# Reading a minibinder's interface with a glycosyltransferase

The target is a glycosyltransferase family 2 protein from Halobacteria, possibly a single domain of it.

Target sequence: MTEITVVIPTTSEDVLTRESVPDGVPIAIARGGTLNEARNAGVDAAPTERVLLLDDDIRFSEDFFWSVVDEIEDHTLVGMCDWNYDLVAGRLMGFTKRTWREVNGFDERLRSHMGDTDFALKCHKRGFNIERIPKTEIHHDGPPGAIERTDAWDHAWRGLYLAGKHPRYAPRLFRGMVEPVLNESD

The site is a mostly helical surface near its C-terminal end, and the binder is a 63-residue miniprotein that faces it with two helices.

Starting binder: SEQEEAVELFKKVFAALPPDEELWELFVKFRRKFTKKNNFSPELVKELEDFEKETLEEYKASQ

Modelled complex:
Amino acid sequence: MTEITVVIPTTSEDVLTRESVPDGVPIAIARGGTLNEARNAGVDAAPTERVLLLDDDIRFSEDFFWSVVDEIEDHTLVGMCDWNYDLVAGRLMGFTKRTWREVNGFDERLRSHMGDTDFALKCHKRGFNIERIPKTEIHHDGPPGAIERTDAWDHAWRGLYLAGKHPRYAPRLFRGMVEPVLNESD
Amino acid sequence: SEQEEAVELFKKVFAALPPDEELWELFVKFRRKFTKKNNFSPELVKELEDFEKETLEEYKASQ
Repeated sequence: MTEITVVIPTTSEDVLTRESVPDGVPIAIARGGTLNEARNAGVDAAPTERVLLLDDDIRFSEDFFWSVVDEIEDHTLVGMCDWNYDLVAGRLMGFTKRTWREVNGFDERLRSHMGDTDFALKCHKRGFNIERIPKTEIHHDGPPGAIERTDAWDHAWRGLYLAGKHPRYAPRLFRGMVEPVLNESD
Repeated sequence: SEQEEAVELFKKVFAALPPDEELWELFVKFRRKFTKKNNFSPELVKELEDFEKETLEEYKASQ
């Protein structure tokens, strides 16, 4: 049950998440390229089959950490609830390297956006289990200026791209990309 | 161009939607706002409008 690697993709020297990771758990800091490139490189380099992919600016308890790790198995994606698609967000994602290989990892053509949504859709398409964790279990604690601001139209553009890539999921993706835009415009 | 790429994506997404008039109306409303916000050329907007109309007519003819 200690056979887990934490992967933290980051461009920052200050990795707040390290403070929440239990002693003795290997941490791979993945740098270089876009977010999705760093995710793939970090997962590939992990020495264990179970991987917990974490953002660099979160906090959580040790009990929570091990409860998440216990849910990680082949053909199960564990992740924090997302906001728009009833899937998971890349703030926290747990999976095995086998699962990651079977869905061909994170789509690097998405560069630094929506790779988490794409990954979850590929898992869902294959009938893999998706275990969603309430956002309240994970505390976001990023420094000023670390907050990524994405306007609703930029988000809608990425959702449109993914809907074209995953036609089966177009209704879900369309509803997720439309509601923020329509609510802003009244 | 970026607008031409968006047109192809809009067509692909619209064609993938289930036959649901409420969903189609929502899509067209969204597409109108998107193309207006991003200053799409009138020619590209017309191309989208024609595609949307043809798709709905084909569905109705298949009933």

Residues numbered above 100 below belong to the target, and all others to the binder. Every structure and binding change comes from a computational model's assessment of predicted interfaces, not from measurement. Each mutant is built on and compared with the current lead, initially the starting binder.

## 1. Position 39

Problem: Loop residue N39 has no steady contact with the target. What happens to binding with N to G at position 39?

Solution: Predicted binding stays level, and the lead is unchanged. G39 makes no steady contact either, although K33 gains a hydrogen bond to the target's V181 backbone.

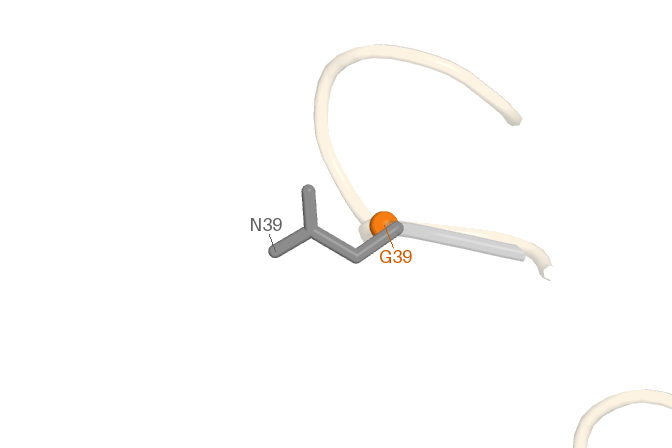
N to G at position 39, with the old side chain gray and the new orange; target residues, blue in these close-ups, are too distant to appear. Here and below, any dashes link polar atoms that lie close in one sampled model; the description keeps to bonds found in a majority of the models.

## 2. Position 37

Problem: K37, in helix 2, rests against the target's W153. Does K to R at position 37 make a stronger binder?

Solution: No, it is predicted to bind about as well, so K37 stays. Arginine keeps the contact, and either long, positive side chain can presumably lie along the tryptophan ring.

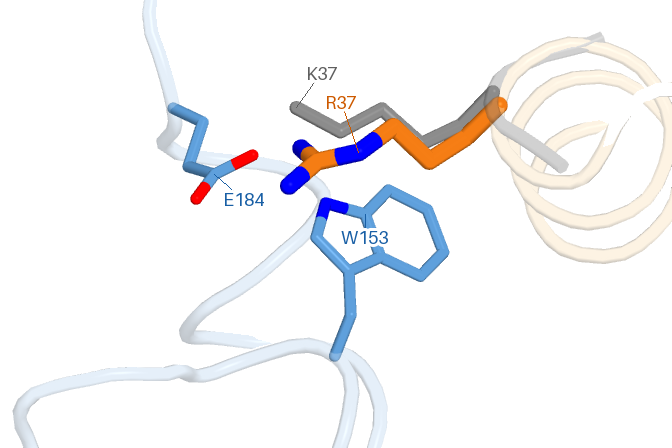
K to R at position 37, with target W153 and E184.

## 3. Positions 14 and 18

Problem: In helix 1, F14 has no steady target contact, while P18 touches P171. What would you expect from F to Y at position 14 together with P to I at position 18?

Solution: Expect stronger binding, probably; this mutant becomes the current lead. Neither new residue steadily touches the target. Elsewhere, L9 gains contact with G164, L23 with P171 and F34 with L160, while K12 loses its hydrogen bond to the G164 backbone. The helices may settle differently, but neither mutation can be credited alone.

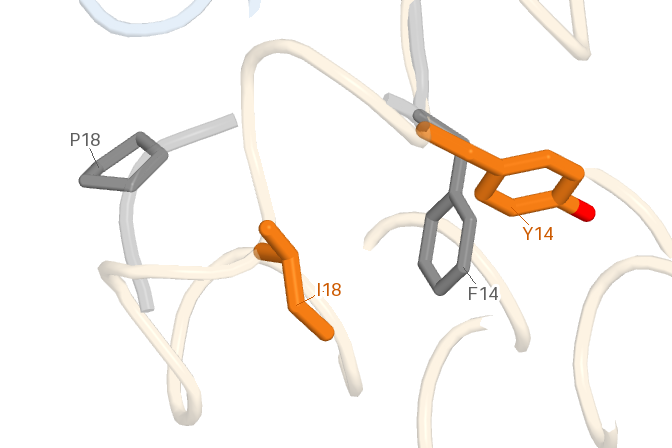
F to Y at position 14 and P to I at position 18, with the old binder laid onto the new pose and no target residue close enough to draw.

## 4. Position 16

Problem: A16, in helix 1, sits against the target's P167. Is A to I at position 16 worth pursuing?

Solution: No, predicted binding is far worse, and A16 stays. I16 still meets P167 and K12 regains its hydrogen bond, but L17 loses A170. The branched side chain may be too bulky for so close an approach.

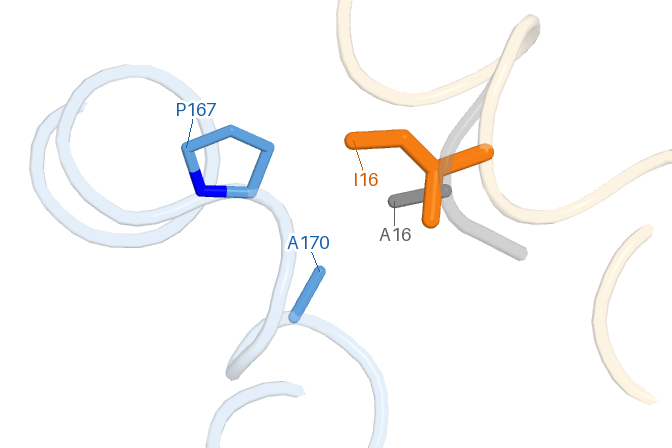
A to I at position 16, with target P167 and A170.

## 5. Position 26

Problem: L26, in helix 2, touches the target's F174 and L182. How does binding respond to L to K at position 26?

Solution: It probably stays level, and the lead keeps L26. K26 retains F174 but not L182. Lysine's hydrocarbon stem may partly stand in for leucine.

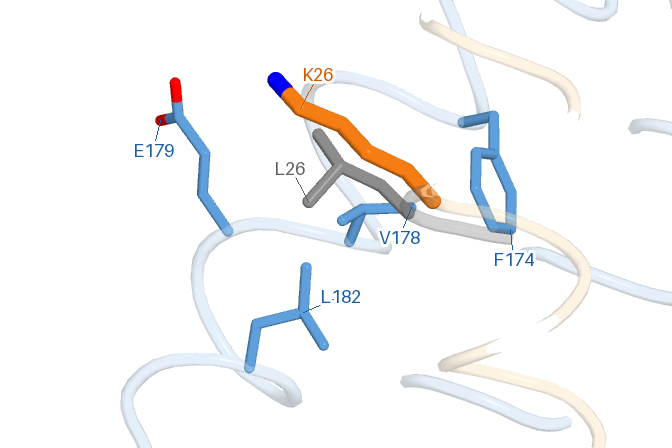
L to K at position 26, with target F174, V178, E179 and L182.

## 6. Position 27

Problem: F27, in helix 2, lies against the target's F174. Does F to Y at position 27 give a stronger binder?

Solution: Yes, it is predicted to be stronger and becomes the current lead. Y27 keeps F174; V13 gains F174 and L26 gains V178, while L23 loses F174. The added hydroxyl shows no hydrogen bond to the target, so the benefit may come from rearranged packing around the retained ring.

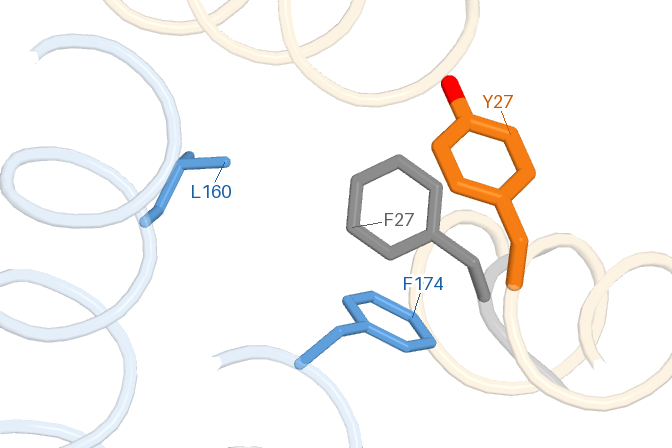
F to Y at position 27, with target L160 and F174.

## 7. Position 27

Problem: Y27 now contacts the target's F174. What would you expect from Y to Q at position 27?

Solution: Expect much weaker binding, most likely, so Y27 stays. Q27 still reaches F174, and K33 gains a hydrogen bond to the L182 backbone, but F34 loses A156. A flexible amide probably covers F174 less well than either aromatic ring.

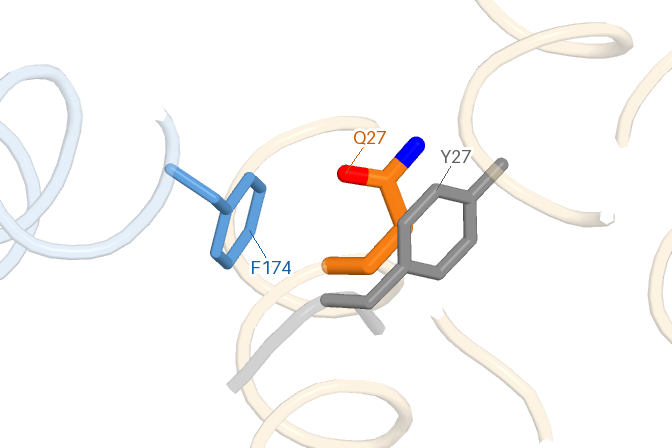
Y to Q at position 27, with target F174.

## 8. Position 30

Problem: F30, in helix 2, nestles among the target's A156, F174, M177, V178 and V181. Is F to M at position 30 worth pursuing?

Solution: No, it binds far worse in the model and is dropped. M30 keeps these neighbours except A156. V13 also loses F174, and K33 loses W153 and its hydrogen bond to the E184 backbone. Methionine is hydrophobic, but this pocket seems to need a broad, rigid ring.

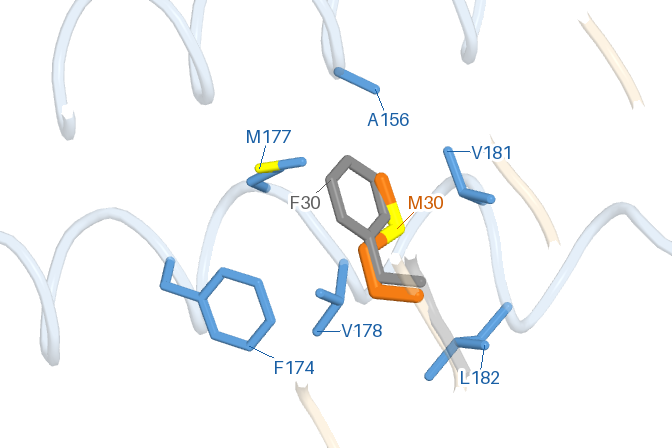
F to M at position 30, with target A156, F174, M177, V178, V181 and L182.

## 9. Positions 29 and 34

Problem: In helix 2, K29 grazes the target's L182, while F34 contacts W153, A156, W157 and L160. What happens with K to F at position 29 plus F to D at position 34?

Solution: Predicted binding deteriorates sharply, and the lead stands. The model cannot place this mutant reliably, so there are no new contacts to read. A carboxylate on that hydrophobic patch is a plausible cause, though the two mutations are not separated.

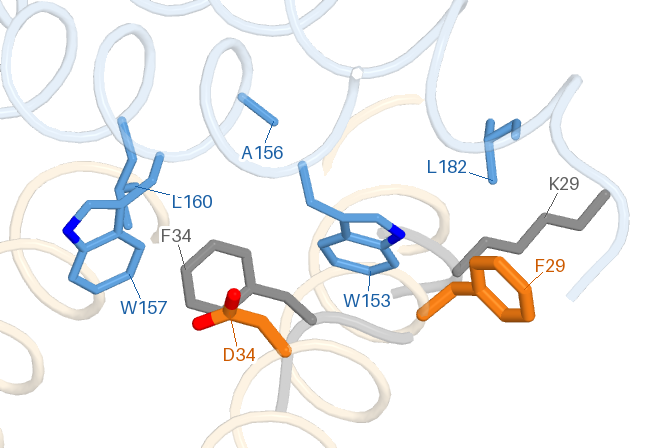
K to F at position 29 and F to D at position 34, with target W153, A156, W157, L160 and L182.

## 10. Positions 22 and 33

Problem: In helix 2, E22 forms a salt bridge with the target's R175. K33 touches W153, hydrogen-bonds to the V181 and E184 backbones, and pairs with D186. Does E to Q at position 22 with K to M at position 33 strengthen binding?

Solution: No, the prediction is a weaker binder, and neither is kept. Q22 has no steady contact, M33 only rests on W153 and L182, and L9 loses G164. The lost polar interactions may explain the decline, without showing which mutation matters more.

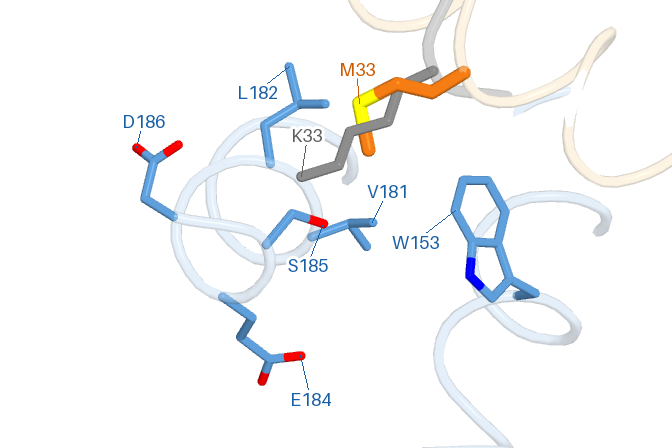
K to M at position 33, with target W153, V181, L182, E184 and D186.

## 11. Position 23

Problem: L23, in helix 2, leans on the target's P171 and R175. What would you expect from L to T at position 23?

Solution: Expect weaker binding, likely, so L23 stays. T23 trades that packing for a hydrogen bond to R175. L26 loses V178, F34 loses A156, and K33 loses its bond to E184. The new bond apparently cannot replace leucine's nonpolar bulk.

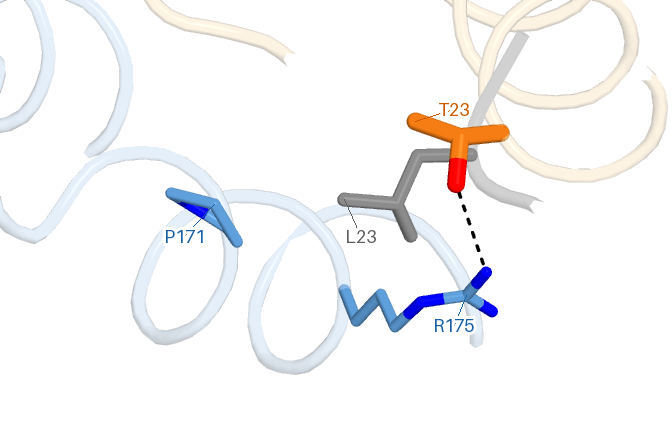
L to T at position 23, with target P171 and R175.

## 12. Position 9

Problem: L9, in helix 1, touches the target's L160, Y161 and G164. Is L to N at position 9 worth pursuing?

Solution: Yes, it is predicted to bind better and becomes the current lead. N9 keeps L160 and G164 but gives up Y161, with no new hydrogen bond to the target. These contacts do not explain the gain.

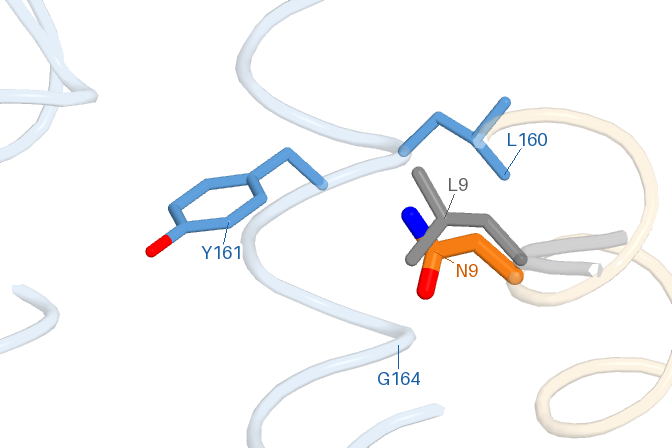
L to N at position 9, with target L160, Y161 and G164.

## 13. Position 10

Problem: F10, in helix 1, contacts the target's L160. What happens to binding with F to L at position 10?

Solution: It probably stays level, and F10 is retained. L10 also meets L160, suggesting that a ring is optional here.

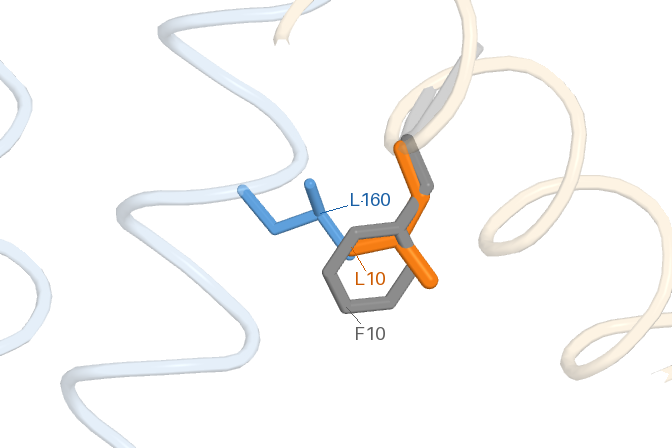
F to L at position 10, with target L160.

## 14. Positions 9 and 38

Problem: N9 touches the target's L160 and G164. N38, in helix 2, rests on W157 and hydrogen-bonds to it. Does N to Y at position 9 with N to G at position 38 make a stronger binder?

Solution: No, it is predicted to be far weaker and is set aside. Y9 adds Y161, but G38 lets go of W157 and only brushes W153. K12 loses G164, F30 loses M177 and F40 loses W157. Crowding by tyrosine, the lost hydrogen bond or a helix loosened by glycine could each contribute.

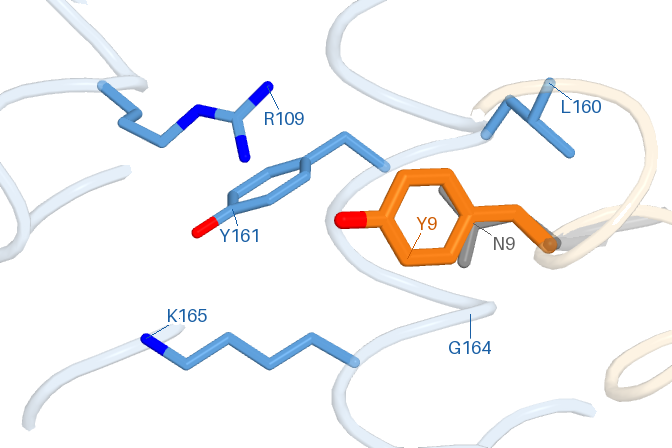
N to Y at position 9, with target R109, L160, Y161, G164 and K165.

## 15. Position 10

Problem: The lead still has F10 against the target's L160. What would you expect from F to N at position 10?

Solution: Expect much weaker binding, probably, so F10 stays. N10 still touches L160, making the contact alone a poor guide. Since leucine is tolerated, hydrophobic character is likely what matters, perhaps for the binder's own fold too.

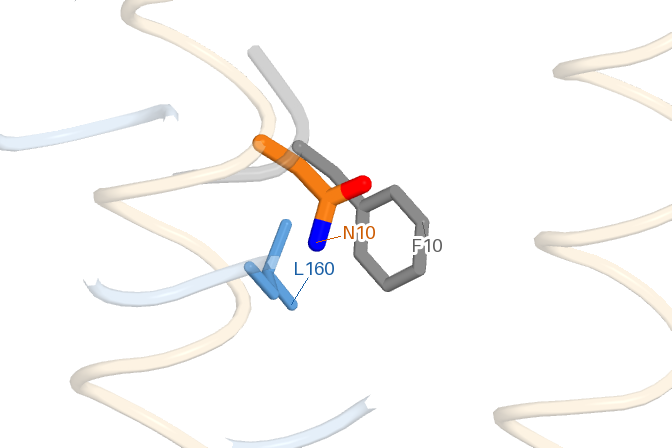
F to N at position 10, with target L160.

## 16. Position 33

Problem: K33 lies on the target's W153 and hydrogen-bonds to the V181 and E184 backbones. Is K to S at position 33 worth pursuing?

Solution: Not for binding; the prediction is essentially unchanged, and K33 stays. S33 merely skims W153 and L182, so those hydrogen bonds appear dispensable. This hints that mutant 10 suffers from losing E22, although methionine could carry its own cost.

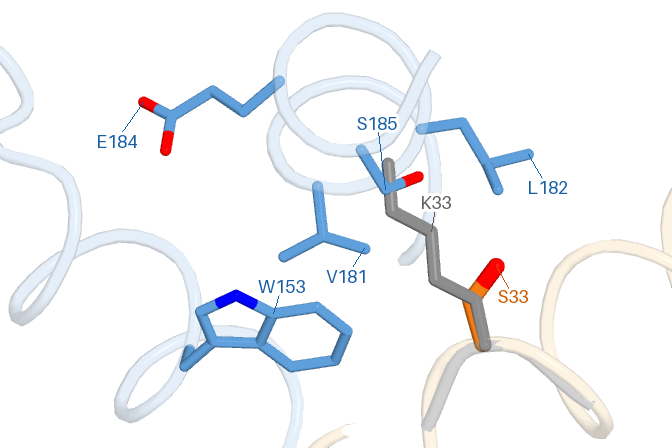
K to S at position 33, with target W153, V181, L182, E184 and S185.

## 17. Positions 20 and 40

Problem: Among the binder's loop residues, D20 grazes the target's P171 and F40 rests on W157. What happens with D to E at position 20 plus F to A at position 40?

Solution: Binding probably deteriorates, and the lead stands. E20 settles against P171, but A40 has no steady contact, N9 loses G164 and F30 loses M177. Removing a ring from W157 may be the cost, though neither mutation is tried alone.

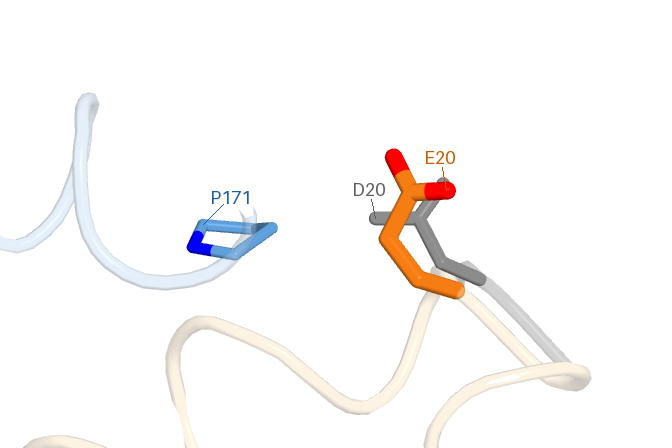
D to E at position 20, with target P171.

## What the target wants

The best design is mutant 12, carrying F to Y at position 14, P to I at position 18, F to Y at position 27 and L to N at position 9. Its predicted binding is far better than the starting binder's, with a confidently modelled interface.

Final binder: SEQEEAVENFKKVYAALIPDEELWELYVKFRRKFTKKNNFSPELVKELEDFEKETLEEYKASQ

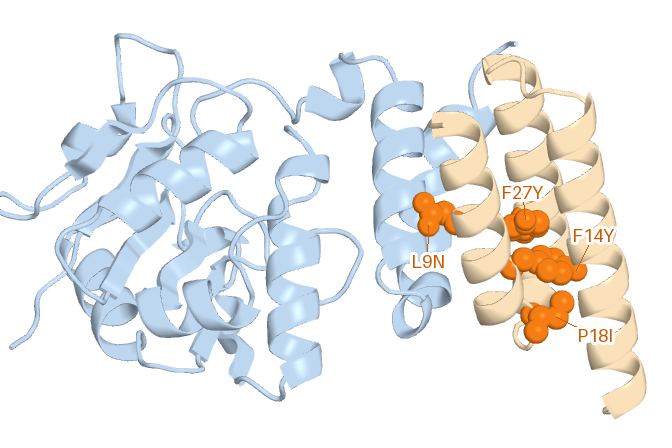
The final complex, with the target pale blue, the binder pale orange and side chains that differ from the start as orange spheres.

The predictions favor a largely hydrophobic interface with aromatic rings at its centre: F30 in the pocket between the target's A156, F174, M177, V178 and V181, and Y27 against F174. Around these, they favor phenylalanine or leucine at position 10 against L160, leucine at 23 against P171 and R175, and a small alanine at 16 against P167. Asparagine is preferred to leucine at 9, and Y14 and I18 are supported as a pair.

F34, N38 and F40 around the target's W157 look worth keeping, as does E22, although each is changed only alongside another mutation. Positions 26, 33, 37 and 39 tolerate the single substitutions tried.

The predictions argue against added bulk at 16, small or flexible polar replacements at 10, 23 and 27, and giving up the ring at 30. On this surface, they reward a well-fitting nonpolar side chain more reliably than an extra hydrogen bond.